# A nanobody interface with bacterial CutA1

The target was the bacterial divalent ion tolerance protein CutA1: MTDLDPIFVNIPVPTREEGKQLCHQLLEKDLCGTAKLHDNVHLMWKEENKVQGDDINLMTLKTTRGKLANIHEFILKNHSWGTPCIEVVPILADLC

The starting binder was this nanobody: EVQLVESGGGLVQAGGSLRLSCVASGITLGNGMNAWYRQPPGNERDWVATIKGSSTNYADSVKGRFTVSRDNAKNTLYLQMNSLEPEDTATYYCWDDKNKIWGQGTLVTVSS

The two are predicted to dock like this:
């Protein structure tokens, strides 16, 4: 696996406005090739034996493995939640 | 009726200070996530500061100059803005994450 391997990075945000701002800044810094902002995502999880829910927005960045550390550092400094849950998904093939 | 109402905006000279208030009615802010955003003229709405429980976070551009706080007895979110710069000119909005609501905004104009 190399620094050039393509990945998706999923990052939740509380508002569409923040999502647009973060996506714009990440693209300006060449930290991703494209960014998608998914509106009206209903996030569900189990906490203290109860199913919880929240309405969020979800950023999906298409980028490379070598940029992941810099993306993480950027999010820690600029995300309104401080330390959101960041999920990384490998891409088997990018035929763009 | 559920609403957030910002106040305290106005015209101020660079280097000055303002304190913004956001009063919640119909909901309780409590220990939830509340935030300030701002929309500069002709631009998108940018994150400024967050309070969640007792924890606070700030955008780099305001760190050290702005302080977010919450008074649960008054059900009010505050933004203390010091050392204001012309680049701080914007409409400031409060956000309540639990109820997914925005205030209507208060305009801050910083003249050079």
């Amino acid at each position: 696996m190399t620094d050039l391997d393509p990945i998706f990075v999923n990052i939740p945000v509380p508002t569409r406005e923040e999502g647009k701002q973060l996506c714009h800044q990440l693209l300006e810094k060449d930290l991703c090739g494209t960014a998608k902002l998914h509106d009206n995502v209903h996030l569900m999880w189990k906490e203290e034996n109860k199913v919880q829910g929240d309405d969020i927005n979800l950023m999906t960045l298409k980028t490379t493995r070598g940029k992941l550390a810099n993306i993480h550092e950027f999010i820690l400094k600029n995300h309104s939640w401080g330390t959101p849950c960041i999920e990384v998904v490998p891409i088997l093939a990018d035929l763009c | 009726e559920v609403q957030l109402v910002e106040s305290g905006g106005g015209l101020v000279q660079a280097g000055g200070s303002l304190r913004l208030s956001c009063v919640a009615s119909g909901i309780t802010l409590g220990n939830g996530m509340n935030a300030w955003y701002r929309q500069p003229p002709g631009n998108e709405r940018d994150w400024v500061a967050t309070i969640k429980g007792s924890s606070t976070n700030y955008a780099d551009s305001v760190k050290g100059r702005f302080t977010v706080s919450r008074d649960n007895a008054k059900n009010t979110l505050y933004l203390q803005m010091n050392s204001l710069e012309p680049e701080d000119t914007a409409t400031y909005y409060c956000w309540d994450d639990k109820n997914k609501i925005w205030g209507q905004g208060t305009l801050v104009t910083v003249s050079s």

The site comprised the target's P14–T15 loop, the helix bearing E17, E18, K20 and Q21, the strand residues D54 and D55, and the stretch around S80 and W81. The nanobody's framework lay against the helix, with CDR2 beside target S80 and CDR3 reaching target D54. Numbering is sequential along each chain and follows no antibody scheme. All structures and outcomes here were computed, not measured.

## The center of the site and its flanks

Mutant G32N+M33F+D97H altered a glycine with no steady contact, a methionine lying against target P14 and W81, and an aspartate near the like-charged target D54. It was predicted to behave as an equivalent of the starting design, which remained the working design. F33 kept the methionine's partners and N32 found none. H97 hydrogen-bonded to target D54, but binder K100 lost its bond to the target's D55 backbone, perhaps canceling the gain.

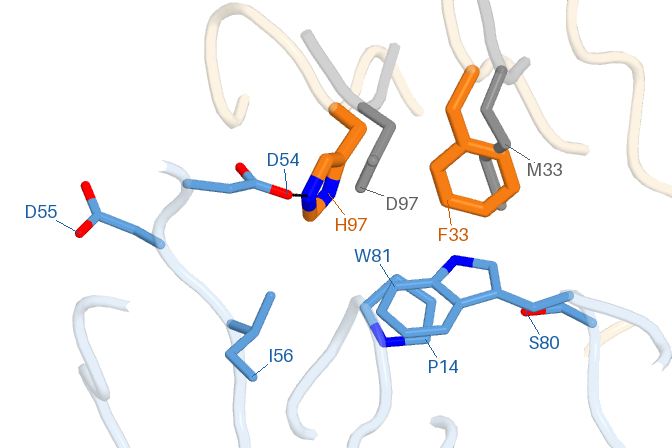
D97H and M33F near target P14, D54 and W81, with old side chains gray, new ones orange and target residues blue. Here and below, any dashes link polar atoms that lie close in one sampled model; a bond that most other predictions lack is treated as absent in the text.

In T50L+N57D+K100T, the threonine had hydrogen-bonded to the target's S80 backbone, the asparagine had grazed target S80–G82, and the lysine had formed a salt bridge with target D54. Together the changes severely hurt predicted binding, leaving no reliable pose. Crowding at position 50, added negative charge and the missing salt bridge were all plausible causes.

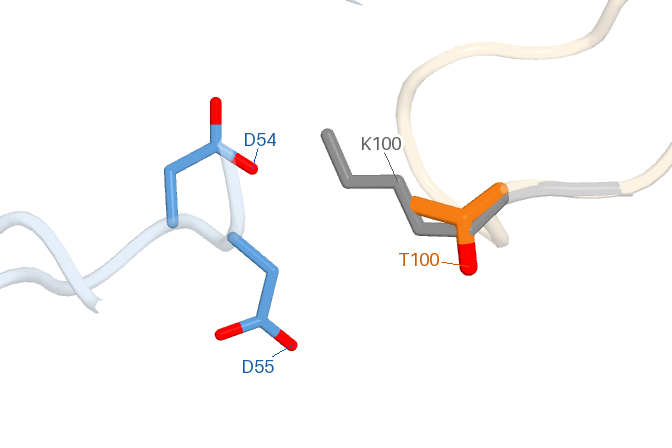
K100T beside target D54 and D55, with the mutant overlaid on the working design's pose.

T50S removed just a methyl group from the residue bonded to the target's S80 backbone. Predicted binding was greatly improved, and this became the working design. Serine kept the bond and also packed against S80, as did binder M33, while binder D97 gained a hydrogen bond to target W81. The smaller side chain probably let the surfaces settle closer.

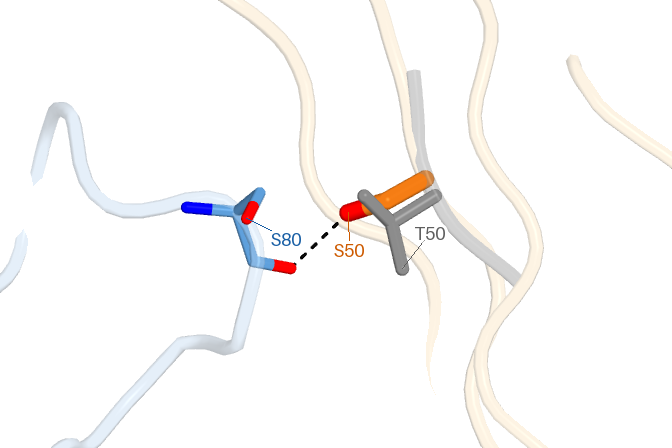
T50S beside target S80.

K52H replaced a CDR2 lysine that had no steady contact. The mutant behaved as a compromised binder in the prediction and was set aside. Histidine found no partner either, and binder M33 lost touch with target S80, suggesting an indirect effect.

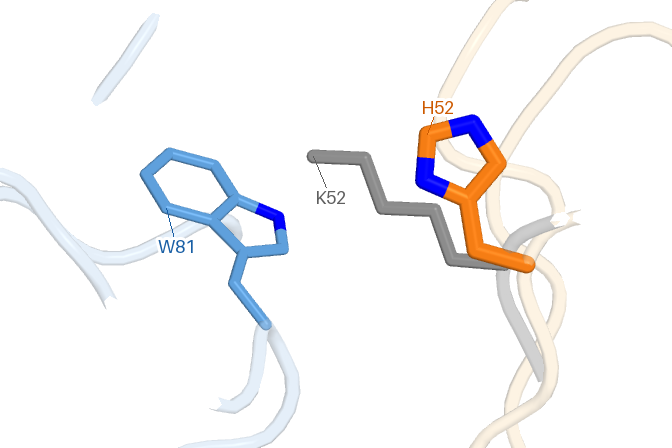
K52H near target W81.

## CDR2 and the neighboring loops

S50A+N57H+A59F changed the serine bonded to target S80, an asparagine skimming target H79–G82, and an alanine without steady contact. The combination helped computed binding and became the working design. A50 still packed against S80 despite lacking a hydroxyl, H57 lay on target S80, W81 and G82, and F59 reached target Q21, Q25 and N78. In the framework, W47 gained a bond to the target's N78 backbone, while Y37 shifted from target E18 to E17. The two rings probably covered surface that shorter side chains had left open.

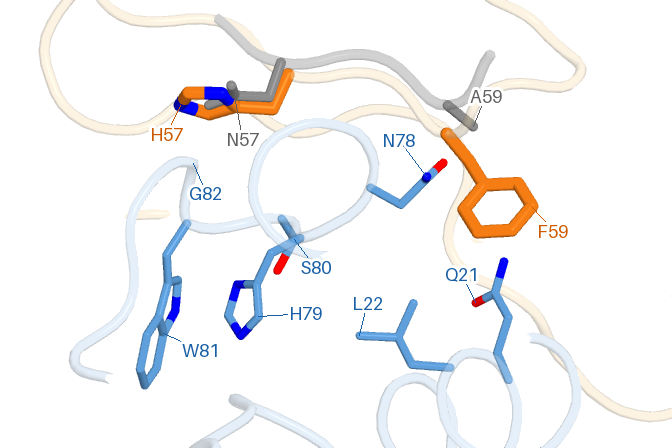
N57H and A59F among target Q21, N78, S80, W81 and G82.

G32D+K52H+D97H involved the unengaged glycine, a lysine now brushing target W81, and the aspartate near target D54. Modelled binding was preserved, and the working design stood. Neither D32 nor H52 held a contact, and H97 again bonded to target D54 as binder K100 lost its backbone bond.

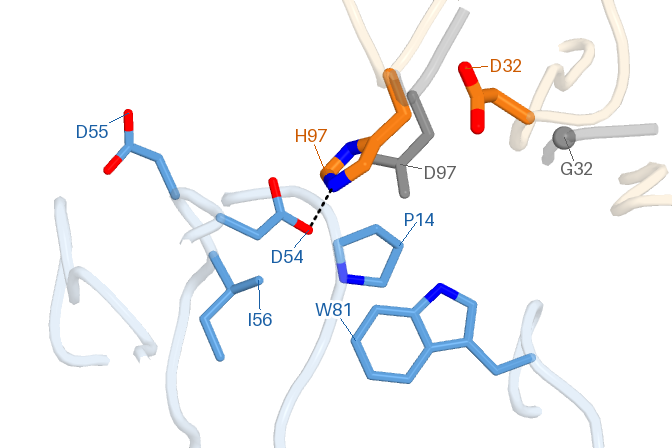
D97H and G32D, with target P14, D54 and W81.

M33S+F59Q+W95T removed three large side chains, which had rested respectively on target P14 and W81, on Q21, Q25 and N78, and on T15. The mutant was predicted to be a badly compromised binder. No credible pose emerged, probably because so much nonpolar packing vanished at once.

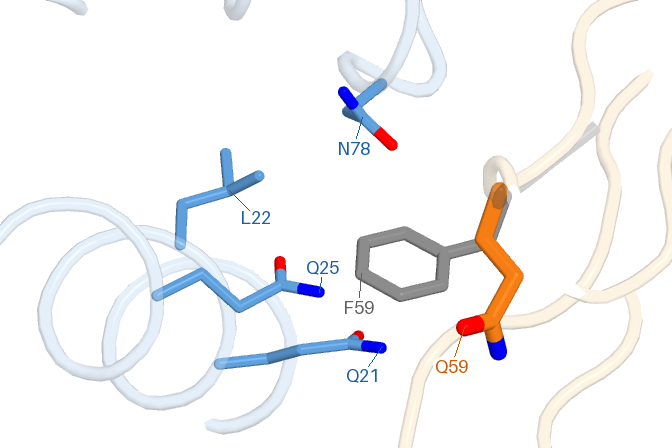
F59Q near target Q21, Q25 and N78.

D97H was then evaluated alone, removing the negative charge near target D54. It neither helped nor hurt predicted binding and was not kept. Histidine packed against target P14 and D54 and hydrogen-bonded to the latter, while binder K100 again lost its bond to target D55. One polar contact had apparently been traded for another.

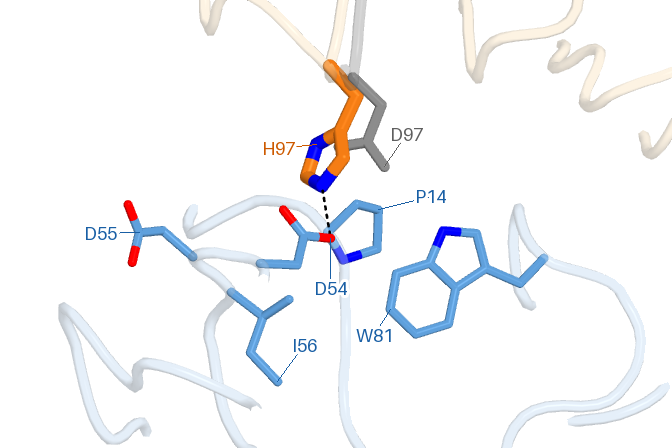
D97H beside target P14, D54 and D55.

## Around target W81 and T15

G32N+M33F+H57N changed the glycine, the methionine on target P14 and W81, and the histidine covering target S80–G82. Binding was expected to be preserved, and the working design was retained. F33 added target S80 to its partners, and N57 bonded to that residue's backbone. These contacts may have offset the lost histidine ring and reduced packing by binder A50 and K100.

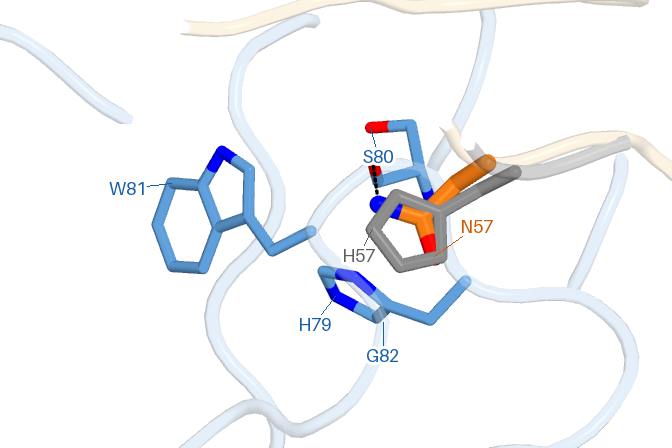
H57N beside target S80, W81 and G82.

M33H put a polar ring in place of the methionine on target P14 and W81. The mutant behaved computationally like the working design and was not adopted. Histidine kept both partners and reached target S80, while binder K100 stopped packing on target D55. The position seemed to accept several sizable side chains.

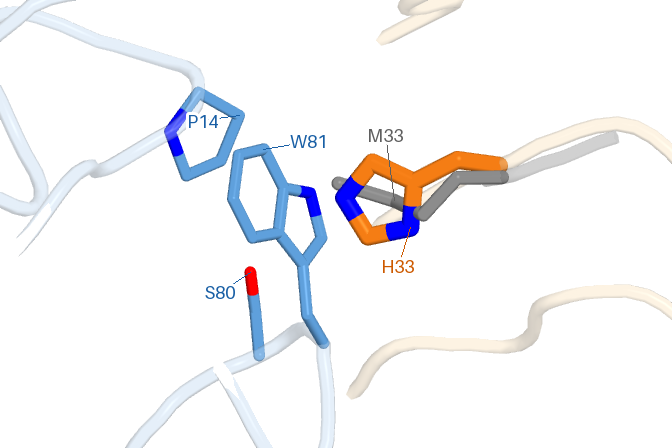
M33H among target P14, S80 and W81.

M33F+W95H+D97H altered that methionine, the tryptophan on target T15 and the aspartate near target D54. Predicted binding neither rose nor fell, so nothing was carried forward. F33 and H97 made their familiar contacts, while H95 only grazed T15. Full tryptophan packing therefore appeared dispensable in this combination.

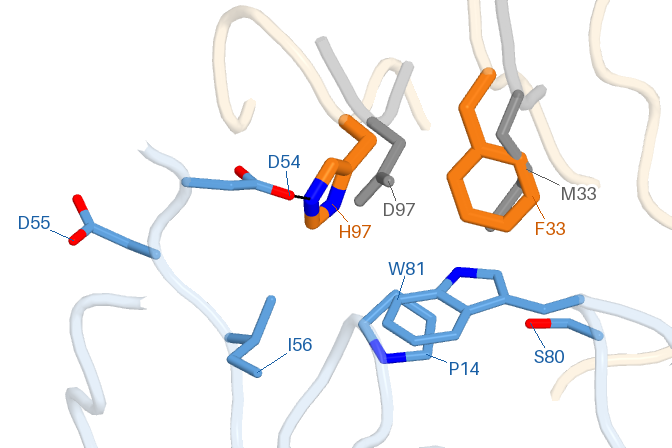
M33F and D97H, with target P14, D54 and W81.

H57G+W95I+D97G replaced the histidine on target S80–G82, the tryptophan on target T15 and the aspartate near target D54. Modelled binding was severely impaired. Neither glycine held a contact, I95 scarcely reached T15, and binder M33 lost target W81. Reduced packing around W81 and more flexible loops may both have contributed.

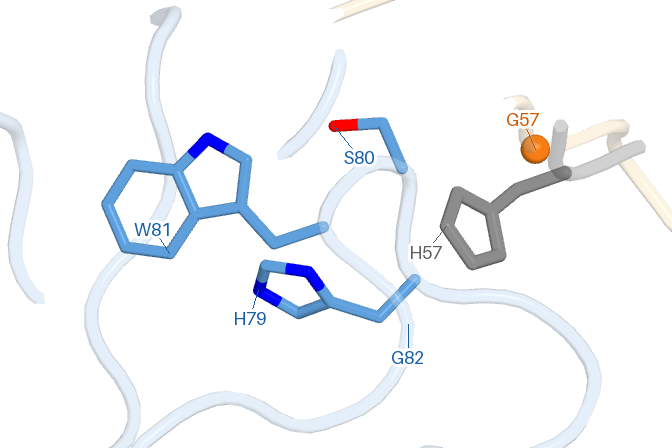
H57G near target S80, W81 and G82.

## CDR2 between the target's helices and loop

H57N+F59A+D97H changed the rings on target S80–G82 and on target Q21, Q25 and N78, along with the aspartate near target D54. The mutant was predicted to be a weaker binder and was dropped. N57 and H97 formed their earlier hydrogen bonds, but A59 held no contact, and binder W47 lost its packing on target Q21 and its bond to target N78. Since H57N and D97H had been tolerated before, F59A was the likeliest cause.

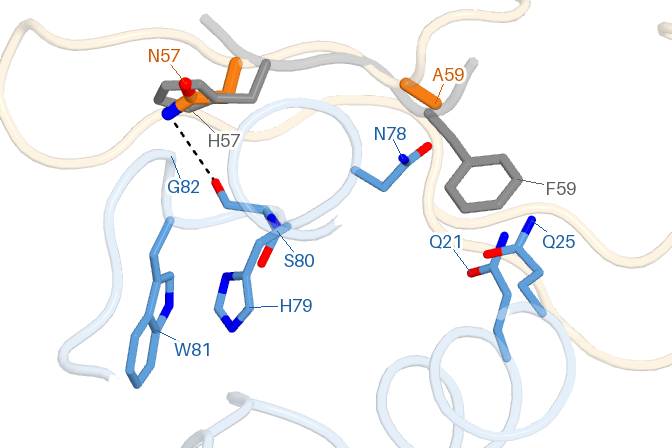
H57N and F59A, with target Q21, Q25, N78, S80 and W81.

M33H+K52H+Y58V altered the methionine on target P14 and W81, the lysine brushing W81, and a tyrosine grazing target K77. These changes helped predicted binding, giving a new working design. H33 hydrogen-bonded to target S80, H52 packed on W81, and binder H57 gained a bond to the W81 backbone. V58 stayed peripheral, and binder K63 lost its bond to the target's K77 backbone. Neither M33H nor K52H had helped alone in earlier backgrounds, so the histidines may have cooperated, although Y58V could also have contributed.

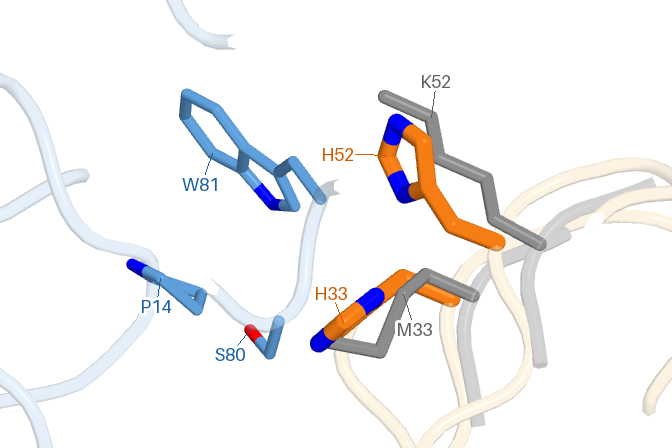
M33H and K52H around target P14, S80 and W81.

F59T replaced only the ring on target Q21, Q25 and N78. Computed binding was drastically impaired, with no dependable pose. A short, branched side chain presumably could not span that surface, though lost contacts alone did not explain why earlier designs with alanine there had still docked.

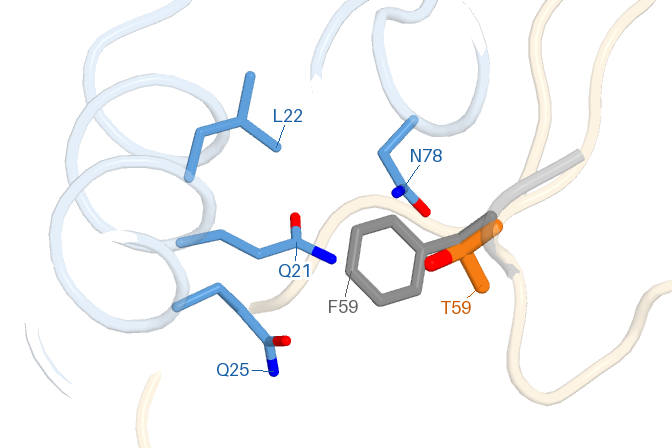
F59T near target Q21, Q25 and N78, with the mutant overlaid on the working design's pose.

H57N+V58I+D97G changed the histidine bonded to target W81, the valine grazing target K77 and the aspartate near target D54. The mutant was predicted to bind about as well as the working design, which was kept. N57 bonded to the target's S80 backbone, I58 remained marginal, and G97 held no contact. Asparagine apparently substituted adequately, and the aspartate seemed to contribute little.

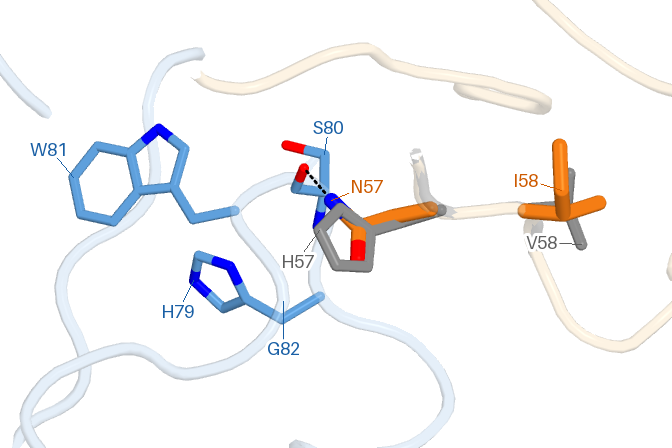
H57N and V58I, with target S80, W81 and G82.

## The whole interface

The best design carried M33H+T50A+K52H+N57H+Y58V+A59F and was predicted, with a confidently modelled interface, to bind far better than the start: EVQLVESGGGLVQAGGSLRLSCVASGITLGNGHNAWYRQPPGNERDWVAAIHGSSTHVFDSVKGRFTVSRDNAKNTLYLQMNSLEPEDTATYYCWDDKNKIWGQGTLVTVSS

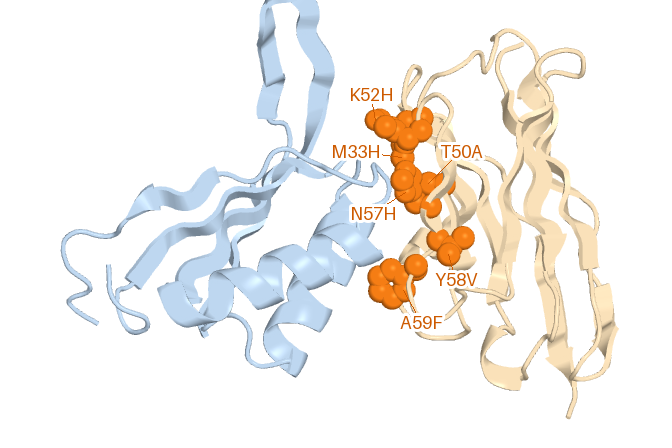
The final complex, with the target pale blue, the binder pale orange and side chains differing from the start as orange spheres.

The predictions favored a small residue, serine or alanine, at binder position 50 against target S80, and phenylalanine at 59 across target Q21, Q25 and N78. Around target S80 and W81 they favored histidines at 33, 52 and 57 as a group, although asparagine could serve at 57. Positions 32 and 97 were permissive, and histidine was tolerated at 95.

Binder Y37, E44 and W47 met the target's T15–Q21 segment throughout the designs carried forward, and K100 paired with target D54, though none was tested alone. The predictions argued most clearly against shrinking F59. With less certainty, they also argued against a bulky residue at 50, losing K100, or stripping several packing side chains at once.